# Reading a nanobody interface, edit by edit

The target is A-type ATP synthase subunit F from unclassified Candidatus Micrarchaeota.

Target sequence: MSKIAVIGDGETTLGFGLAGVRLCVSCDETNANEKVRELLANDEVGLVIMSQDALKWLSHKVRKQVDASVKPVVITIPGRTARESAGSAQLGRMIKRAIGVDLTKG

Starting nanobody, numbered sequentially rather than by an antibody scheme: QVQLVESGGGVVQAGGSLRLSCAASGSIPGMAILAWYRQAPGNVRRLVAAILNDDGGTNYEDSVRGRFTISRDNAENTVSLQMNSLKPEDTAIYYCNVLNIDLERGEVERSWGQGTQVTVSS

Structure prediction before any mutation:
Amino acid sequence: MSKIAVIGDGETTLGFGLAGVRLCVSCDETNANEKVRELLANDEVGLVIMSQDALKWLSHKVRKQVDASVKPVVITIPGRTARESAGSAQLGRMIKRAIGVDLTKG
Amino acid sequence: QVQLVESGGGVVQAGGSLRLSCAASGSIPGMAILAWYRQAPGNVRRLVAAILNDDGGTNYEDSVRGRFTISRDNAENTVSLQMNSLKPEDTAIYYCNVLNIDLERGEVERSWGQGTQVTVSS
């Protein structure tokens, strides 16, 4: 049993928090690398939902760690879509779409 | 927690085909991702293919796209990986994986099979 975590800008994390995600990590360009590394190392986390903005802030090295991660599974979403998704059903559709996008980036 | 048992691995010549199967015990509820991962000697385990439980949407790693097909049989409670045009670099232990996603509780549960060896000889 593992937790779902969200990492992204403040609006993204607010939206997911309202939808019921308890582990939300706000980051910016100055601290994204460290915050992501901490999530990847957290044994209690099984799925990380990452905004595309947070992904853009990552160094090449950290981005490779994200791409290789099996636990947690990391998926990316557009930040605007996260802000527009208020209900758990809408969140579910967004996660399915993001999983499809991430798997195609091989 | 779902228990997973893989089958169908073996030794095959390059250009050949294999079909892996993964039997799941119990029902796989709600939102879930069913997937095959592989781990080549000396490398990390990597995603090969995934299928969404509810709508059957599929995705593939680029190196296998067009050669591998993941499918689900709900009546048999199995997920399969058809592997065509096999290459030596496909040699790996292949693992079945189920990720159950509970959005209301903010939790996931991951289950792994024991793995099945696929060896592609030149």

All structures and binding outcomes here are computed predictions, not measurements.

## I33F

The starting binder has no reliably modelled position on the target, so its CDR1 residue I33 has no partners to name. How does binding shift, if at all, with I33F?

Predicted binding stays about level. The pose remains uncertain, and the starting design remains the running best.

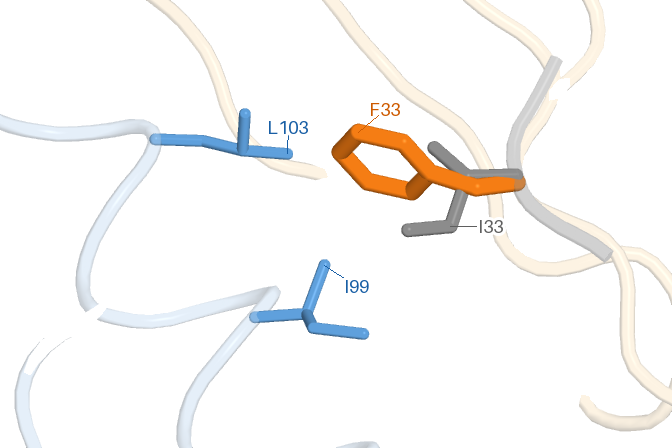
I33F is shown with the old side chain in gray, the new one in orange, and target I99 and L103 in blue. Dashes in these pictures mark polar contacts in a single prediction; the description keeps to bonds found in a majority of the models.

## V108N

Binder V108, in CDR3, likewise has no defined contacts. Should we worry that V108N might hurt binding?

Yes, binding is predicted to worsen, and valine stays. Losing a hydrophobic side chain may be the cost, but there is no dependable pose to check against.

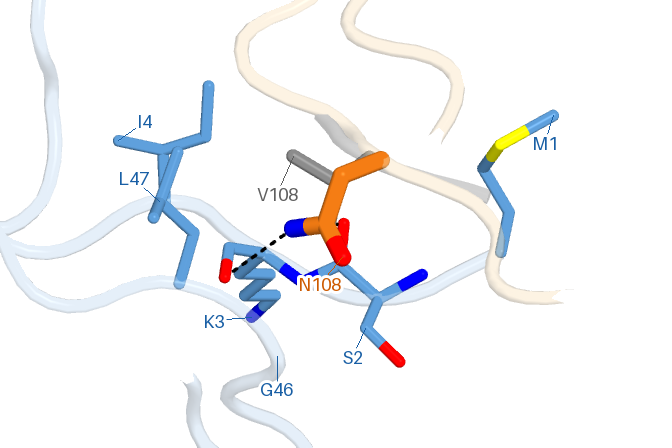
V108N is shown with target S2, I4, G46 and L47.

## L52W/L99V/I101V/L103V

This design enlarges one CDR2 residue and shortens three in CDR3, all without known partners. Would that compromise the binder's hold?

Probably so: the predicted hold weakens, and the edits are dropped. With the pose still unresolved, no contact explains why.

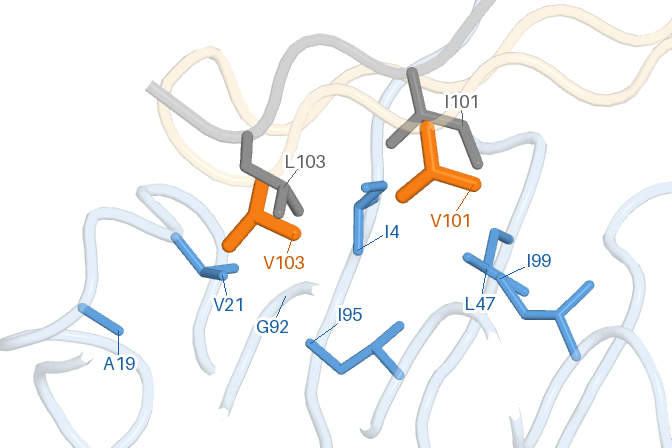
L103V and I101V are shown with target I4, L47, G92, I95 and I99.

## G106Q

Binder G106, in CDR3, has neither a side chain nor established contacts. Can you tell how binding shifts with glutamine there?

It shifts upward in the prediction, making this the running best. A pose now emerges: binder Q106 pairs its backbone with that of target I4, hydrogen-bonds to the backbone of target G20 and R22, and rests against target V21, R22 and L91. Replacing flexible glycine probably steadies the loop while adding a side chain that fits this surface.

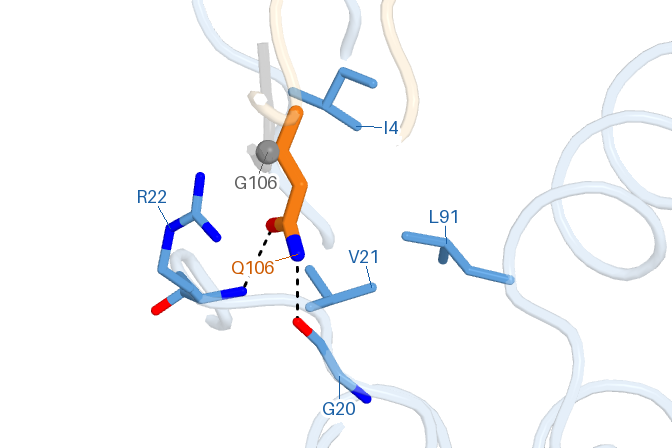
G106Q is shown with target I4, G20, V21, R22 and L91.

## R110Q

Binder R110, in CDR3, leans on target V70 and hydrogen-bonds to its backbone. Is there reason to fear R110Q?

No, predicted binding improves greatly, and the edit joins the running best. Q110 keeps the hydrogen bond, binder framework residue R45 now meets target V70, and binder M31 leaves target I95. Shedding a positive charge near target K71 may help, though the contacts alone do not explain so large a gain.

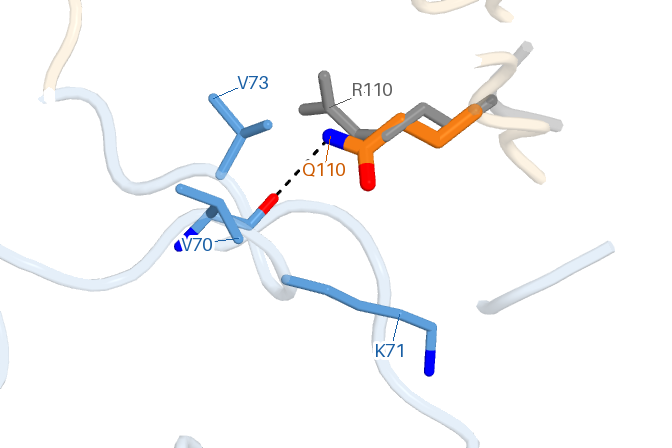
R110Q is shown with target V70, K71 and V73.

## I33V

In CDR1, binder I33 now sits against target I99. Would trimming it to valine loosen the hold?

Unlikely; the modelled hold is about the same, and the running best is unchanged. V33 still reaches target I99, so the extra carbon seems dispensable, as does the contact between binder R45 and target V70, which disappears.

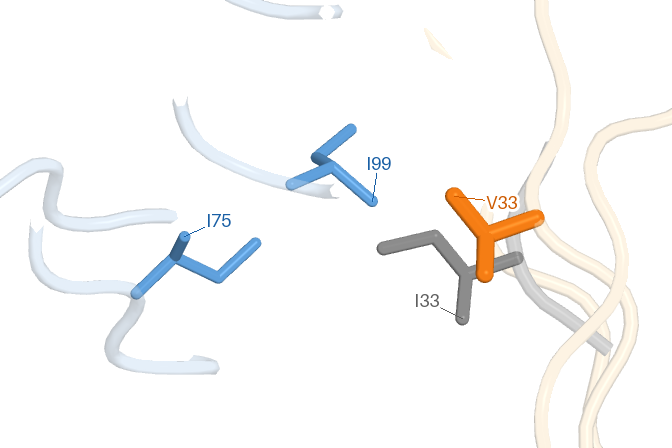
I33V is shown with target I75 and I99.

## D54F/G57L/T58I/Q106I

In the binder's CDR2, D54 forms a salt bridge with target K96, while G57 and T58 have no steady partners. Binder Q106 bonds to the backbone of target I4, G20 and R22. Where does binding go if all four become hydrophobic?

Predicted binding hardly moves, so the running best stands. F54 lies against target K96, L57 reaches target G100 and L103, and I58 grazes that leucine. I106 loses the hydrogen bonds but nestles among target I4, G20, V21 and L91. New nonpolar contact may offset the lost polar bonds.

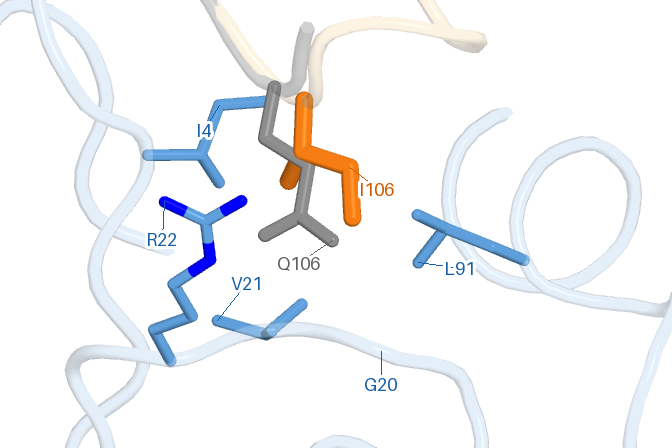
Q106I is shown with target I4, G20, V21, R22 and L91.

## V108Q

Binder V108 pairs its backbone with target S2 and tucks against target I4, G46 and L47. Should V108Q worry us?

Yes, predicted binding falls sharply, and the edit is discarded. Q108 keeps the pairing and even adds a hydrogen bond to the backbone of target G46, while binder L99 loses target V73. Burying an amide among hydrophobic side chains probably costs more than the new bond repays, which also fits V108N.

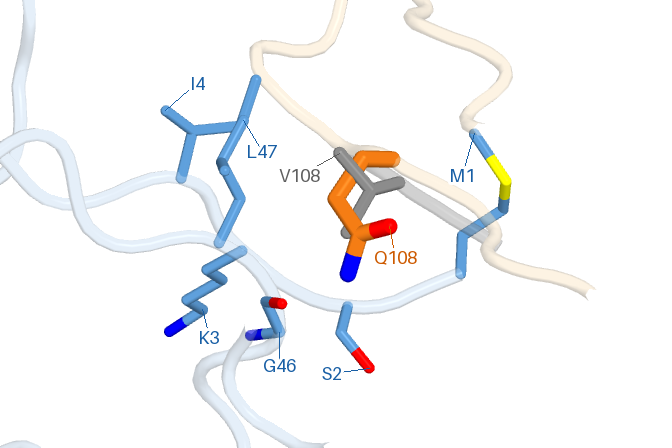
V108Q is shown with target S2, I4, G46 and L47.

## D54H

Binder D54 supplies the negative half of the salt bridge to target K96. Would histidine there compromise the hold?

Probably not; the computed hold is much the same, and the running best keeps aspartate. H54 only brushes target K96. The bridge seems to contribute little, perhaps because water competes for both charges.

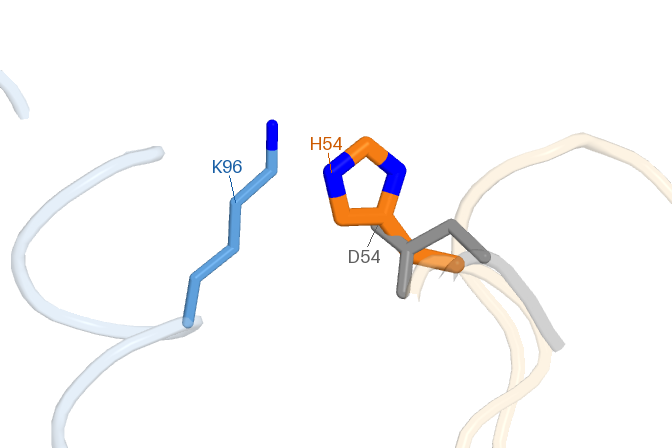
D54H is shown with target K96.

## D55I/G57A/L103V/E109I

In the binder's CDR2, D55 grazes target K96 and G57 has no steady partner. In its CDR3, L103 touches target G92 and E109 makes no lasting contact. How does binding respond to these four edits?

Predicted binding rises greatly, and all four enter the running best. V103 fits against target L91, G92 and I95, and I109 picks up target M1. I55 lightly touches target K96 and G100, as A57 does target G100, L103 and T104. Better hydrophobic coverage and the removal of two acidic groups may both help, but this design cannot divide the credit.

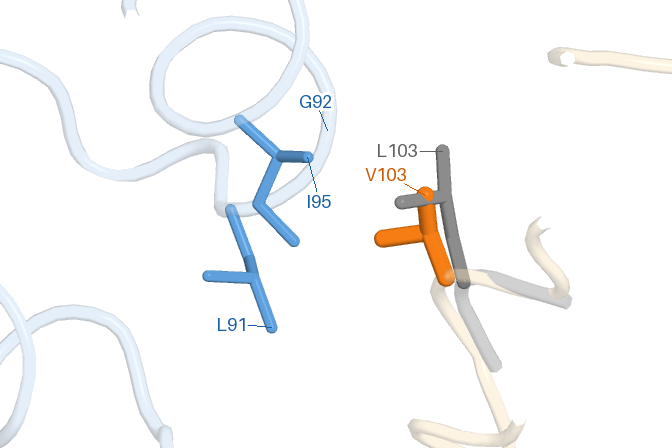
Binder edit L103V is shown with target L91, G92 and I95.

## D54W/V103N/Q106M/I109V

Binder D54 bridges to target K96, V103 covers target L91, G92 and I95, Q106 bonds to the target backbone, and I109 meets target M1. Should we be uneasy about replacing them together?

Yes, binding is expected to weaken, and the set is dropped. N103 retains only target L91, and M106 makes contact without hydrogen bonds. V109 keeps target M1, while W54 moves to target G92 and I95. Binder I33 and L52 both lose target I99, so a poorer fit along that helix is a plausible cause.

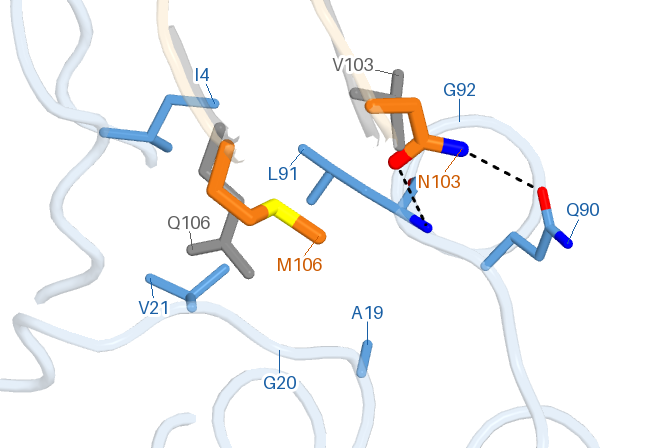
Q106M and V103N are shown with target I4, G20, V21, L91 and G92.

## I33E/L99K/V103F/E107R

Binder I33 touches target I99. In CDR3, binder L99, V103 and E107 meet target V73, the helix around G92, and M1, respectively. Would these replacements undermine the hold?

Very likely: predicted binding is far worse, and none is kept. The binder adopts a different pose, with E33 and K99 against target I75, F103 among target I4, I49, A98 and I99, and R107 unengaged. Charges at hydrophobic contacts and a bulky ring may together disfavor the earlier arrangement.

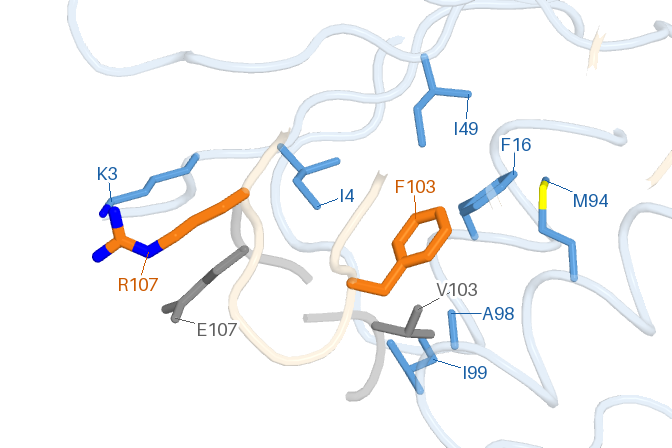
V103F and E107R are shown with target K3, I4, I49, A98 and I99.

## T58W

Binder T58, in CDR2, only skims target L103 and T104. Which way, if any, does tryptophan move binding?

Steeply downward in the prediction, so threonine stays. W58 makes only glancing contact with target I99 and L103. Despite some new contacts elsewhere, binder N59, V103 and Q106 lose their packing against target L103, I95 and L91, respectively. The large ring probably nudges the wider interface out of place.

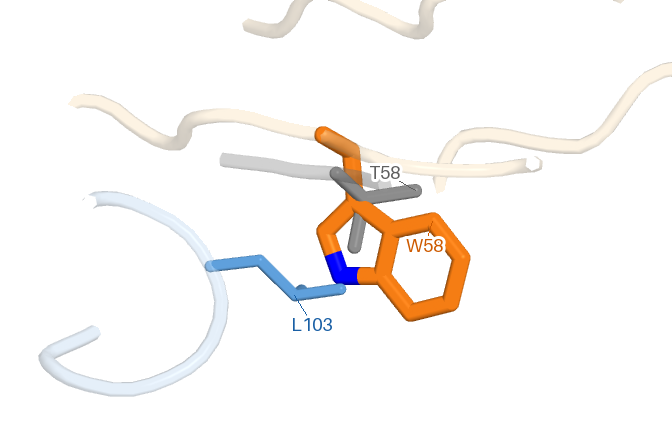
T58W is shown with target L103.

## D54S/I55L/R105S/E107D

Binder D54 pairs with target K96, and I55 grazes target K96 and G100. In CDR3, binder R105 makes a backbone hydrogen bond to target R22, and E107 touches target M1. Might these edits wreck binding?

They might: predicted binding drops heavily, and the running best stands. S54 disengages, L55 skims target M94, and binder V103 loses target I95. S105 adds a hydrogen bond and D107 a salt bridge to target K3, but these apparently cannot make up for disturbance along the helix. No single edit can be blamed.

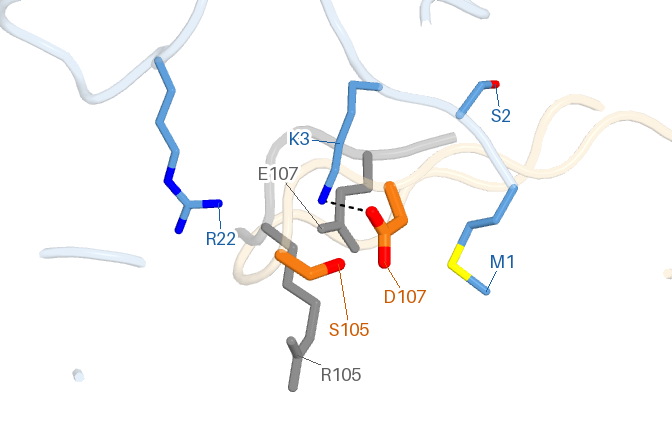
E107D and R105S are shown with target M1, S2, K3 and R22.

## I101L

Binder I101, in CDR3, lies just within reach of target I4, L47 and I99. Would its isomer leucine compromise the hold?

Yes, severely in the prediction, so isoleucine stays. L101 settles against target L47 alone. That modest change hardly explains the size of the loss; isoleucine's branch next to the backbone may help shape the loop.

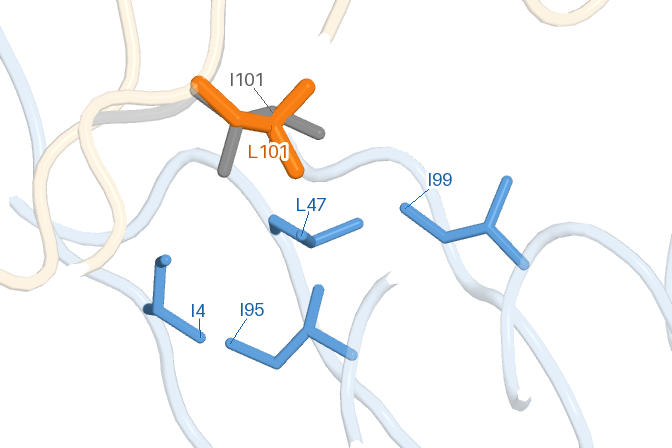
I101L is shown with target I4, L47, I95 and I99.

## I33S/L52F/D54N/V103I

Binder I33 and L52 share target I99, D54 bridges to target K96, and V103 rests on target L91, G92 and I95. What happens to binding when all four change?

Computed binding falls a long way, and the edits are set aside. S33 loses contact, F52 spans target K96 and I99, N54 merely brushes target K96, and I103 keeps valine's partners. Since D54H gives up the bridge harmlessly, altered packing along the helix is the likelier explanation.

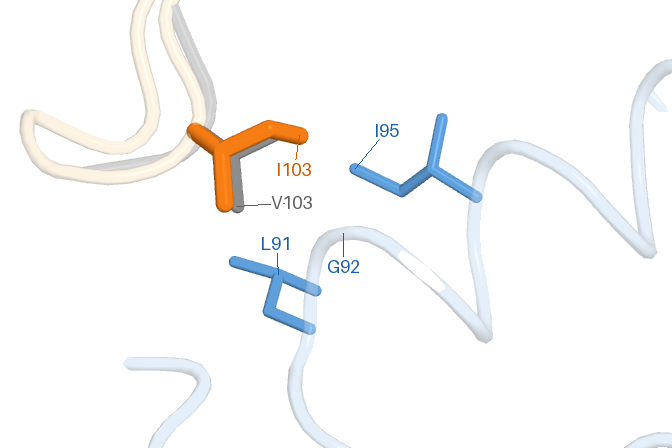
V103I is shown with target L91, G92 and I95.

## V103L

Binder V103 contacts target L91, G92 and I95. Should restoring the original leucine, by itself, concern us?

Yes, binding is predicted to worsen, and valine is retained. The leucine keeps target G92 and I95 but loses target L91. Compact valine seems to suit the helix face around that glycine better, which suggests that L103V contributes to the earlier joint gain.

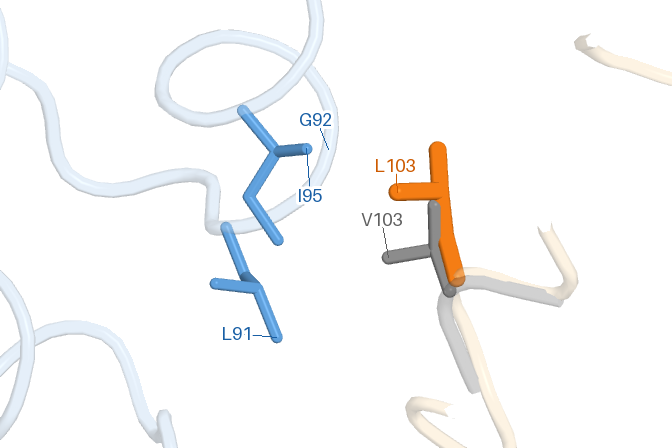
V103L is shown with target L91, G92 and I95.

## N59K/L99R/E104D/V108I

Binder N59, in CDR2, pairs backbones with target L103. In the binder's CDR3, L99 touches target V73, E104 grazes target R22, and V108 sits among target S2, I4, G46 and L47. Would these edits weaken the grip?

Yes, the predicted grip is far weaker, and none is carried forward. The binder can no longer be placed reliably, so contacts offer no explanation. A charge beside target V73 or crowding at binder position 108 could contribute.

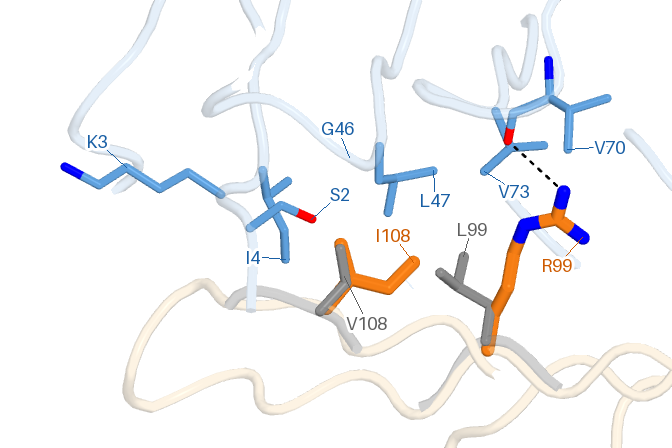
V108I and L99R are shown with target S2, I4, L47, V70 and V73.

## R105L

Binder R105 makes a backbone hydrogen bond to target R22. Can you say whether leucine shifts binding?

It makes no appreciable predicted difference, and the running best keeps arginine. L105 preserves the bond, presumably because it does not depend on this side chain.

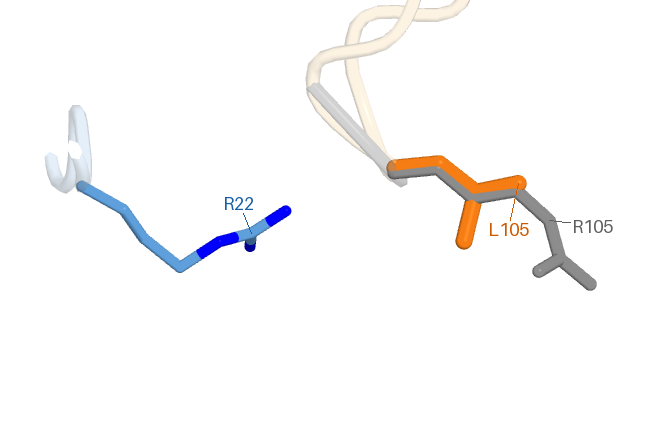
R105L is shown with target R22.

## What this target wants from a binder

The best design overall is D55I/G57A/L103V/G106Q/E109I/R110Q, with a confidently modelled interface and far better predicted binding than the start.

Final sequence: QVQLVESGGGVVQAGGSLRLSCAASGSIPGMAILAWYRQAPGNVRRLVAAILNDIGATNYEDSVRGRFTISRDNAENTVSLQMNSLKPEDTAIYYCNVLNIDVERQEVIQSWGQGTQVTVSS

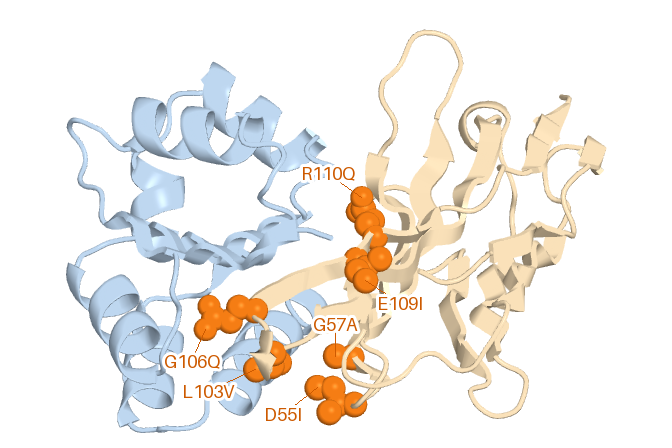
The final complex is shown with the target in pale blue, the binder in pale orange, and side chains that differ from the start as orange spheres.

The predictions favor a CDR3 that runs along the target's first strand, with binder Q106 and V108 pairing backbones with target I4 and S2. Glutamine at 106 also reaches the backbone of target G20 and R22. Around that pairing, they favor precisely shaped hydrophobic side chains: valine at 108 against target I4 and L47, isoleucine at 101, and valine at 103 against target L91, G92 and I95. At binder position 110, neutral glutamine is preferred to arginine beside target V70, which the binder's framework Y37 and W112 also touch.

In support, the favored design keeps hydrophobic I33 and L52 on target I99, binder L99 on target V73, and binder N59 paired with the backbone of target L103. There is some freedom at binder positions 33, 54 and 105, where valine, histidine and leucine, respectively, leave predicted binding about level.

The predictions disfavor amides at binder position 108, leucine at 101 or 103, and tryptophan at 58. Charges at binder position 99 and polar residues at 33 also look unfavorable, though they appear only alongside other edits. In these models, an added hydrogen bond or salt bridge does not rescue a design whose hydrophobic fit is disturbed.